The target is a BMC domain-containing protein from Actinomycetota.

Target sequence: MEKSIGVVEFRSIAVGINAVDRIVKASDVRIVDAKTICPGKYYIIFAGLVSAVKNSINVAEEESGPFIIDSVVIPNVYPQLFAGLNGTSEIRQPQSIGIIETLSAPSIIWAADAAVKATDIDIVEVRIARALGGKNICVINGVLSDVKESVRAGIVYPEEKGFLVDHQVIAAPHSDLYRAVM

Starting binder sequence: SLLSEEERREGERLLAGDLPAFFDLFFELVAELRRRVEDRELRRRIREAFNIASDADVAYEEGGRTDPAVRAEVAAEARRAFRELLRVSDEAS

Computed backbone of the complex, before any changes:
Amino acid sequence: MEKSIGVVEFRSIAVGINAVDRIVKASDVRIVDAKTICPGKYYIIFAGLVSAVKNSINVAEEESGPFIIDSVVIPNVYPQLFAGLNGTSEIRQPQSIGIIETLSAPSIIWAADAAVKATDIDIVEVRIARALGGKNICVINGVLSDVKESVRAGIVYPEEKGFLVDHQVIAAPHSDLYRAVM
Amino acid sequence: SLLSEEERREGERLLAGDLPAFFDLFFELVAELRRRVEDRELRRRIREAFNIASDADVAYEEGGRTDPAVRAEVAAEARRAFRELLRVSDEAS
């Protein structure tokens, strides 16, 4: 039913909290997640029909634009995305690993969705605002050619917006690596 | 077929008269088939059908509510996606 999401990230916690109220009042959307993230930032994920999500993003941009780090509308998220965000992913057999690292929460969520829409890979993890600088990572697993293609698809938006930090493809990861990161 | 005759009939009915409800049903069917289908080529076709329907859904929201020509194109793309999903469902069973 509610299958599209908006993601917005703020450099101000107070502005972000106010934006939660503005977002739900602007359109028929529900808050999926809204919280403070390191360092001193705030992000909101909200869901609804694509037109409702777009309208609420527009309201947030109009009212709070100077405080917005990044915002994106992701129409019709692919089924695996939320499992990756919630840490409940079911991983098929270990194969090749792709890694995407970005500077904004909206860009890593977009990247994860684009990756799983492009080829038949597993989302191992989507980690938002981990450690220094509030960086974000997405780890995927699958056949090497699929992983390469999905990483290529996943970096399009982060690269365009200037949020891409790095990406890696590990063709035949050592078993110790797989145990450490899974 | 992994999709039931009831699901096929409901999809056809919604395509004819209620595109927003059709897209809701379609994406639920994609999620169900993705869980049940393991073959990589069939999963690729499910993913392709999803992407076609997603683009049509966005186009509907952007102009199809008020523009009959856009709505007709959206309906054609939605039907193309639905036929492909049904073919995958038949081939997987």

Every structure here is computed, and every binding outcome is a prediction drawn from those structures, not a measurement.

## Round 1: D57G

Problem: In the starting design, which serves as the first template, binder Asp57 in helix 3 forms a salt bridge with target Lys3 and a hydrogen bond with target Asn76. What is the expected binding outcome of D57G?

Solution: Probably diminished binding, so the template stays. Gly57 makes no lasting contact with the target, and the salt bridge from binder Asp24 to Lys3 also disappears. Losing these polar links is a likely cause, and glycine's flexibility may also loosen the helix.

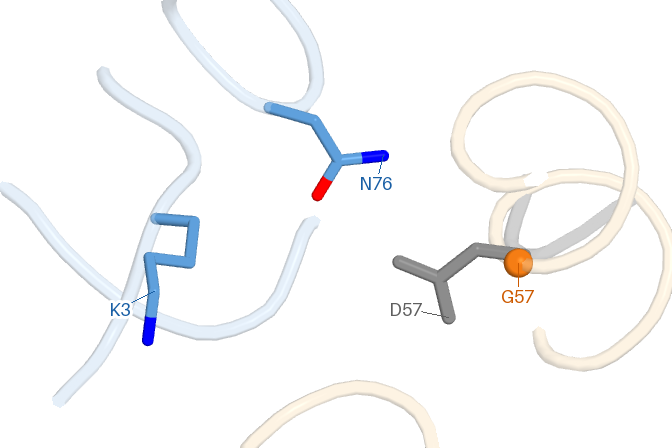
D57G near target Lys3 and Asn76, with the old side chain in gray, the new one in orange and target residues in blue. Only one of the repeated predictions is pictured each time, with dashes for its possible hydrogen bonds; the description keeps to bonds found in a majority of the models.

## Round 2: D24A and R65K

Problem: Binder Asp24 in helix 2 forms a salt bridge with target Lys3, while binder Arg65, in a loop, has no regular partner on the target. Are D24A and R65K together predicted to help or harm binding?

Solution: They are predicted to help, and this design becomes the template. Ala24 grazes target Met1, and Lys65 brushes target Ser51. Both Asp24 and binder Asp57 lose their salt bridges to Lys3, so that charge pairing appears dispensable. Alanine's preference for helices may contribute, but the faint new contacts explain little, and neither edit can be credited alone.

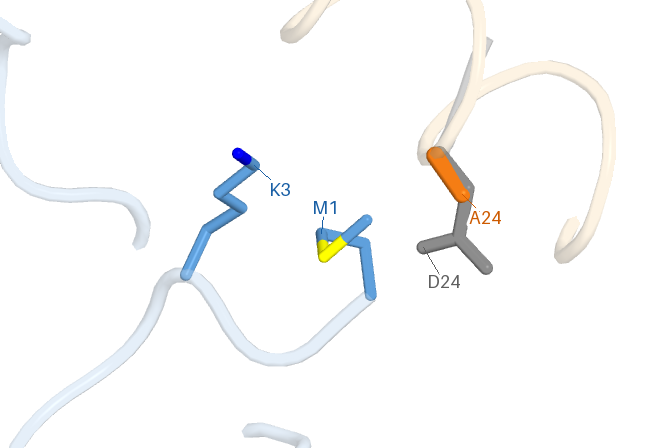
D24A with target Met1 and Lys3.

## Round 3: F50L

Problem: Binder Phe50 in helix 3 rests against target Asn76, Tyr78 and Lys117. Is F50L predicted to be affinity-enhancing, affinity-reducing or affinity-neutral?

Solution: It is predicted to be strongly affinity-reducing, and the template is kept. The variant cannot be placed reliably on the target, so there are no new contacts to interpret. Leucine is hydrophobic too, which suggests that this site needs the size and flat face of the aromatic ring.

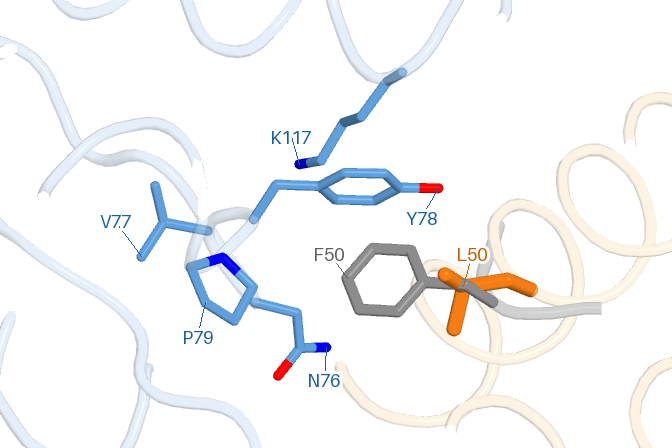
F50L among target Asn76, Val77, Tyr78, Pro79 and Lys117.

## Round 4: R34L

Problem: Binder Arg34 in helix 2 lies against target Tyr78 and Gln80. What is the predicted binding verdict on R34L?

Solution: Favorable, with stronger binding predicted, and R34L joins the template. Leu34 keeps the contact with Tyr78 and exchanges Gln80 for target Pro79. Tyrosine and proline rings offer a largely nonpolar surface, so the gain may come from removing a long, charged side chain that is costly to shield from water.

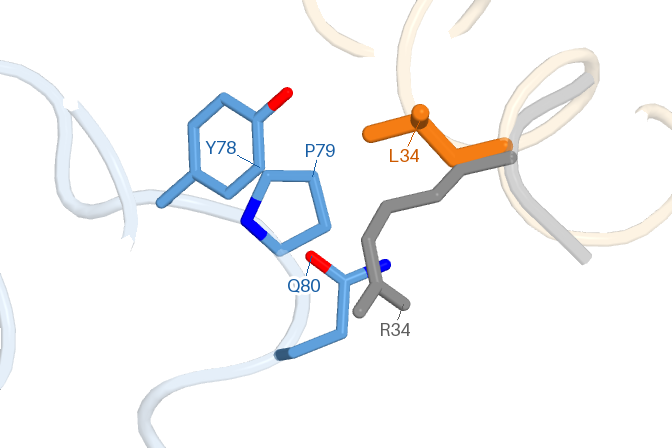
R34L beside target Tyr78, Pro79 and Gln80.

## Round 5: F27W and R43Y

Problem: Binder Phe27 in helix 2 touches target Asn76. Binder Arg43 in helix 3 lies against target Asp120 and forms a salt bridge with it, while sitting near the like charge of target Arg92. The claim is that F27W with R43Y gives a better predicted binder than the template. Agree or disagree?

Solution: Disagree; it is predicted to bind far worse, and both edits are dropped. Trp27 touches target Lys3 as well as Asn76. Tyr43 escapes the repulsion from Arg92 and still touches Asp120, but cannot form the salt bridge.

Elsewhere, binder Arg47 leaves Asp120 and gains a hydrogen bond to the backbone of target Lys117, binder Phe50 reaches target Pro79, and binder Ser54 gains a backbone hydrogen bond with Asn76. The lost salt bridge or the bulk of tryptophan may outweigh these additions, but the paired edits leave the cause open.

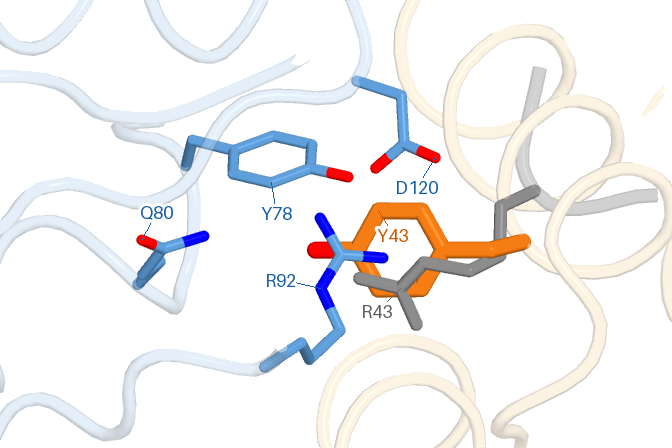
R43Y with target Tyr78, Gln80, Arg92 and Asp120.

## Round 6: E61I and E62W

Problem: In helix 3, binder Glu61 makes a hydrogen bond to target Ser51, and binder Glu62 forms a salt bridge with target Lys54. Are E61I and E62W together likely to hurt the interaction?

Solution: Yes, they are predicted to hurt it badly, so the template stands. Ile61 leans on target Val50 and Trp62 lies along Lys54, replacing the polar links with nonpolar contact. The charge pairing with Lys54 may matter, or these hydrophobic side chains may fit poorly here. This round cannot separate the two edits.

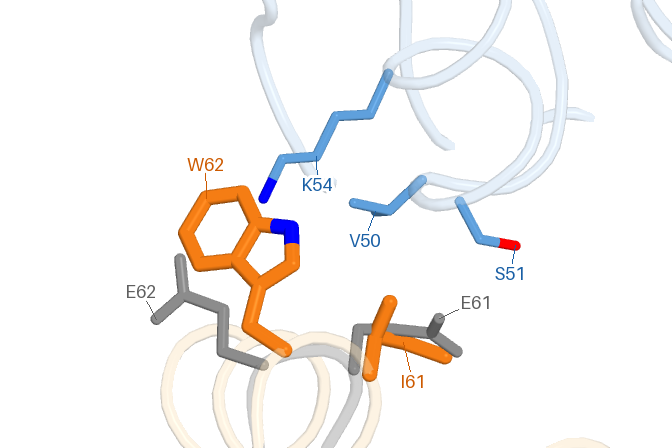
E61I and E62W facing target Val50, Ser51 and Lys54.

## Round 7: L34V

Problem: Binder Leu34 in helix 2 sits against target Tyr78 and Pro79. What binding outcome is expected from L34V?

Solution: Probably unchanged binding, and the template keeps leucine. The shorter Val34 still meets Tyr78 but no longer reaches Pro79. That contact therefore seems to add little, which fits the idea that shedding arginine is what matters in round 4.

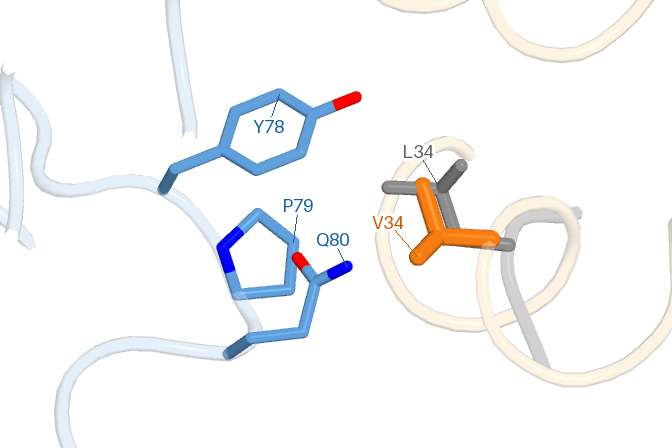
L34V near target Tyr78, Pro79 and Gln80.

## Round 8: F27D

Problem: The ring of binder Phe27 in helix 2 rests on target Asn76. Is F27D predicted to help or harm binding?

Solution: It is predicted to do great harm, and is not carried forward. Asp27 forms a salt bridge with target Lys3, but binder Ala31 loses target Pro79, and binder Leu34 loses both Tyr78 and Pro79. Along helix 3, binder Ser54 gains a backbone hydrogen bond with Asn76, while binder Glu61 touches target Leu49 and bonds to the backbone of target Val50.

The pattern suggests that the binder tilts, lifting helix 2 off its nonpolar patch. Phenylalanine probably helps seat that helix in a way that a small, charged side chain cannot.

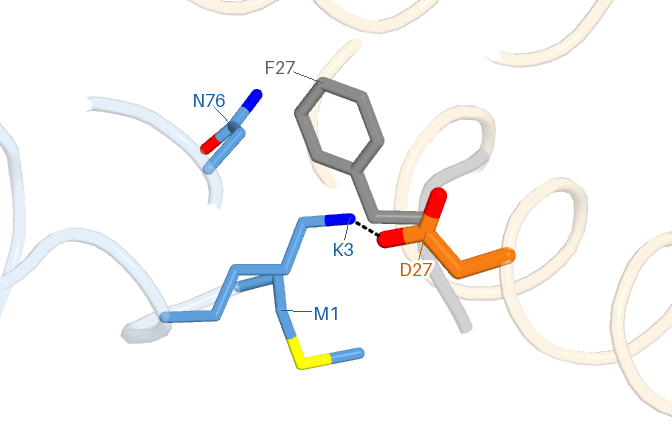
F27D with target Met1, Lys3 and Asn76.

## Round 9: E61G

Problem: Binder Glu61 in helix 3 is hydrogen-bonded to target Ser51. In terms of predicted affinity, is E61G enhancing, reducing or neutral?

Solution: It is predicted to be affinity-neutral, and Glu61 stays in the template. Gly61 has no persistent contact with the target, so the bond to Ser51 appears expendable, perhaps because water can replace it. Losing that bond is thus unlikely to explain round 6 by itself, although isoleucine could bring problems of its own.

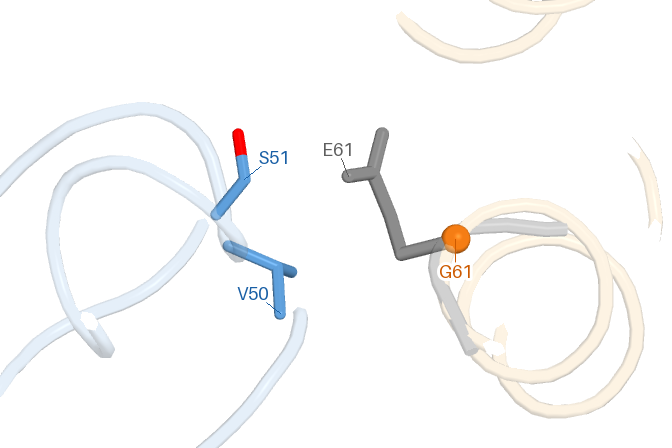
E61G opposite target Val50 and Ser51.

## Round 10: L34A

Problem: Binder Leu34 in helix 2 contacts the rings of target Tyr78 and Pro79. What verdict do the predictions give on L34A?

Solution: Indifferent, with no real change in predicted binding or to the template. Ala34 only skims Tyr78, and binder Glu61 picks up a contact with target Val50. Since leucine, valine and alanine fare alike, this position seems to ask mainly for an uncharged, nonpolar side chain, with little regard for how far it reaches.

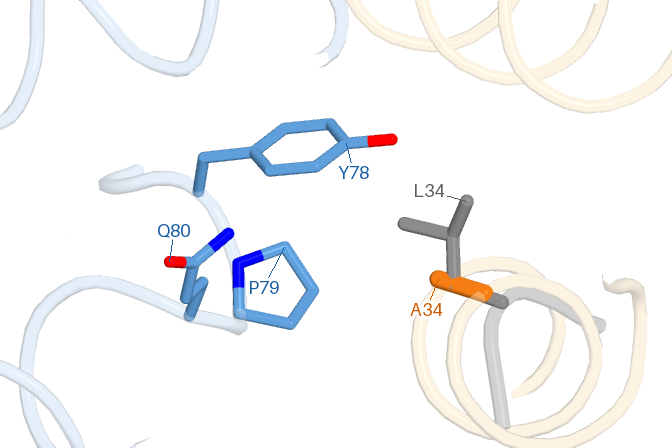
L34A alongside target Tyr78, Pro79 and Gln80.

## Round 11: F50N

Problem: Binder Phe50 in helix 3 nestles among target Asn76, Tyr78 and Lys117. The claim is that the F50N variant is predicted to bind better than the template. Agree or disagree?

Solution: Disagree; its predicted binding is far worse, and Phe50 is retained. No trustworthy arrangement of the complex emerges. Asparagine is small and polar where leucine is nonpolar, yet both fare badly, which points to the phenyl ring itself as the likely requirement.

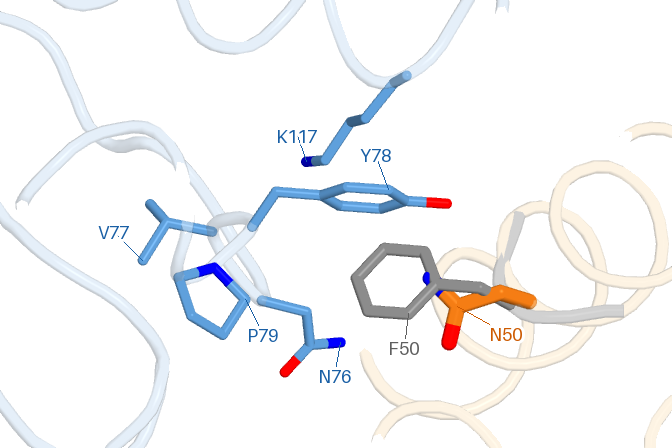
F50N with target Asn76, Val77, Tyr78, Pro79 and Lys117.

## Round 12: A31I

Problem: Binder Ala31 in helix 2 sets its methyl group against target Pro79. Is A31I likely to hurt the interaction with the target?

Solution: Yes, it is predicted to hurt severely, so the template is unchanged. The modelled binder no longer settles into a dependable position, leaving the cause uncertain. A reasonable inference is that helix 2 passes so close to Pro79 that a larger, branched side chain has no room.

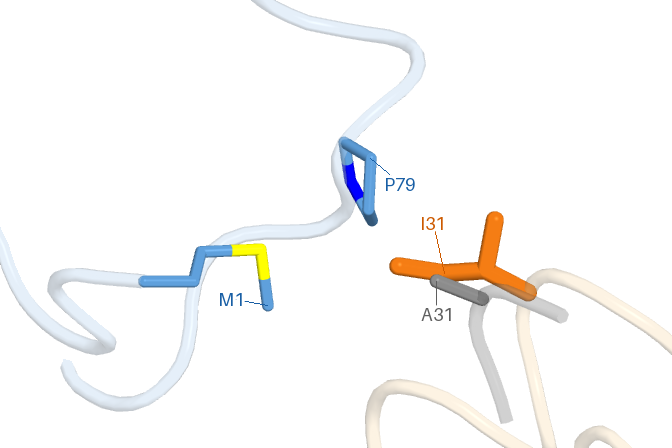
A31I near target Met1 and Pro79.

## Round 13: N51H

Problem: Binder Asn51 in helix 3 makes a hydrogen bond to the backbone of target Lys117. What outcome is expected for binding with N51H?

Solution: Probably improved binding, and this variant becomes the template. His51 preserves the backbone hydrogen bond and also presses against Lys117, while binder Glu61 gains contact with target Val50. Histidine probably suits the site because its ring can donate a hydrogen bond, as asparagine does, while offering a broader surface.

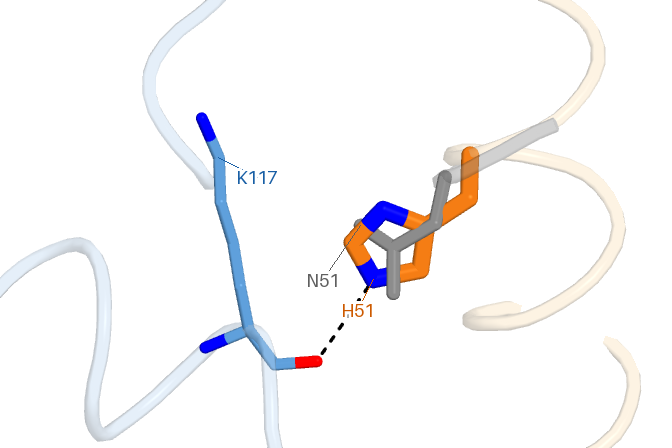
N51H beside target Lys117.

## Round 14: D57H and E61I

Problem: In helix 3, binder Asp57 is hydrogen-bonded to target Asn76. Binder Glu61 touches target Val50 and Ser51 and makes a hydrogen bond to the latter. Is the combination of D57H and E61I predicted to help or harm binding?

Solution: It is predicted to harm binding, and neither edit is kept. His57 maintains the hydrogen bond and fits against Asn76, while Ile61 retains only Val50. The contacts do not readily explain the decline, since round 9 gives up Ser51 at no apparent cost. Both weaker designs containing E61I carry another edit, so isoleucine is only a suspect, as is the loss of negative charge at position 57.

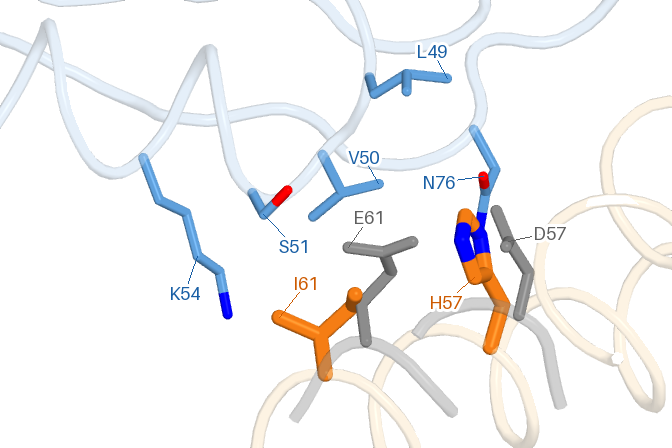
D57H and E61I with target Leu49, Val50, Ser51, Lys54 and Asn76.

## Round 15: E38D

Problem: Binder Glu38 lies in a loop and has no consistent contact with the target. Would the predictions class E38D as affinity-enhancing, affinity-reducing or affinity-neutral?

Solution: They class it as affinity-neutral, and the template stays. Asp38 does not engage the target either. Shortening a side chain away from the interface while keeping its charge probably changes little that the target encounters.

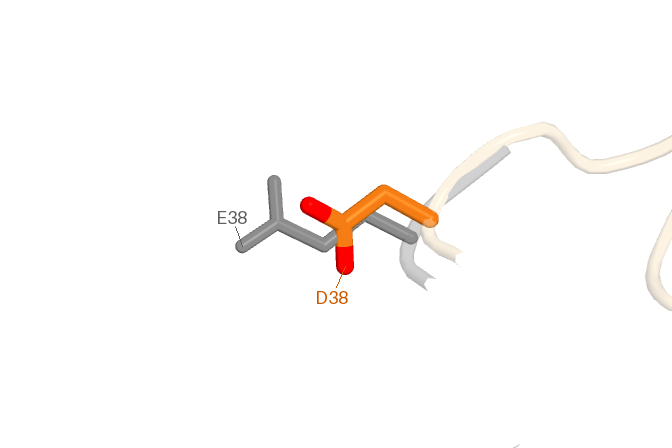
E38D, with no target residue close enough to be drawn.

## The resulting design

The best design overall is the template from round 13, carrying D24A, R34L, N51H and R65K. Its interface is modelled with confidence, and it is predicted to bind far better than the starting design.

Final binder sequence: SLLSEEERREGERLLAGDLPAFFALFFELVAELLRRVEDRELRRRIREAFHIASDADVAYEEGGKTDPAVRAEVAAEARRAFRELLRVSDEAS

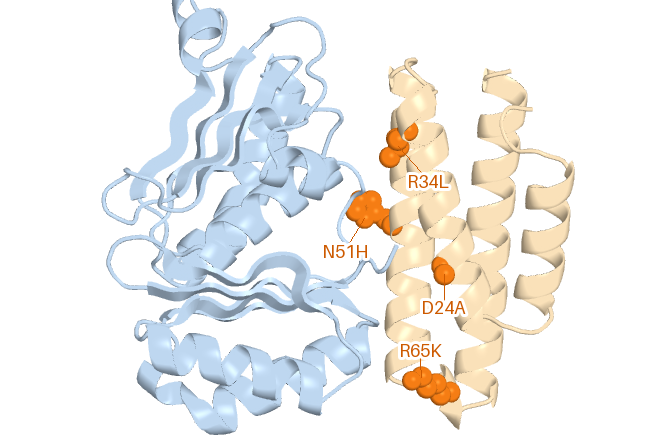
The whole final complex, with the target in pale blue, the binder in pale orange and side chains that differ from the start as orange spheres.

## What the predictions favor

The predictions favor a binder whose helices 2 and 3 fit closely over the target loop from Pro75 to Pro79 and reach across to Lys117. On the binder, they favor phenylalanine at 50 and 27, a small alanine at 31, and a nonpolar residue in place of arginine at 34. Position 51 does best with histidine, which combines a backbone hydrogen bond with surface contact at target Lys117. Aspartate at 57, bonded to target Asn76, is worth keeping.

Around this core, the best design retains salt bridges from binder Arg40 to target Asp120 and Asp146, from binder Arg43 to Asp120, and from binder Glu62 to target Lys54. None is tested in isolation, and neither are the contacts of binder Arg47, Ser54 and Val58. Salt bridges to target Lys3 and the hydrogen bond to target Ser51 appear optional.

The predictions disfavor smaller, nonaromatic residues at binder position 50, added bulk at 31, aspartate at 27 and glycine at 57. They also argue against the pairs F27W with R43Y, E61I with E62W, and D57H with E61I.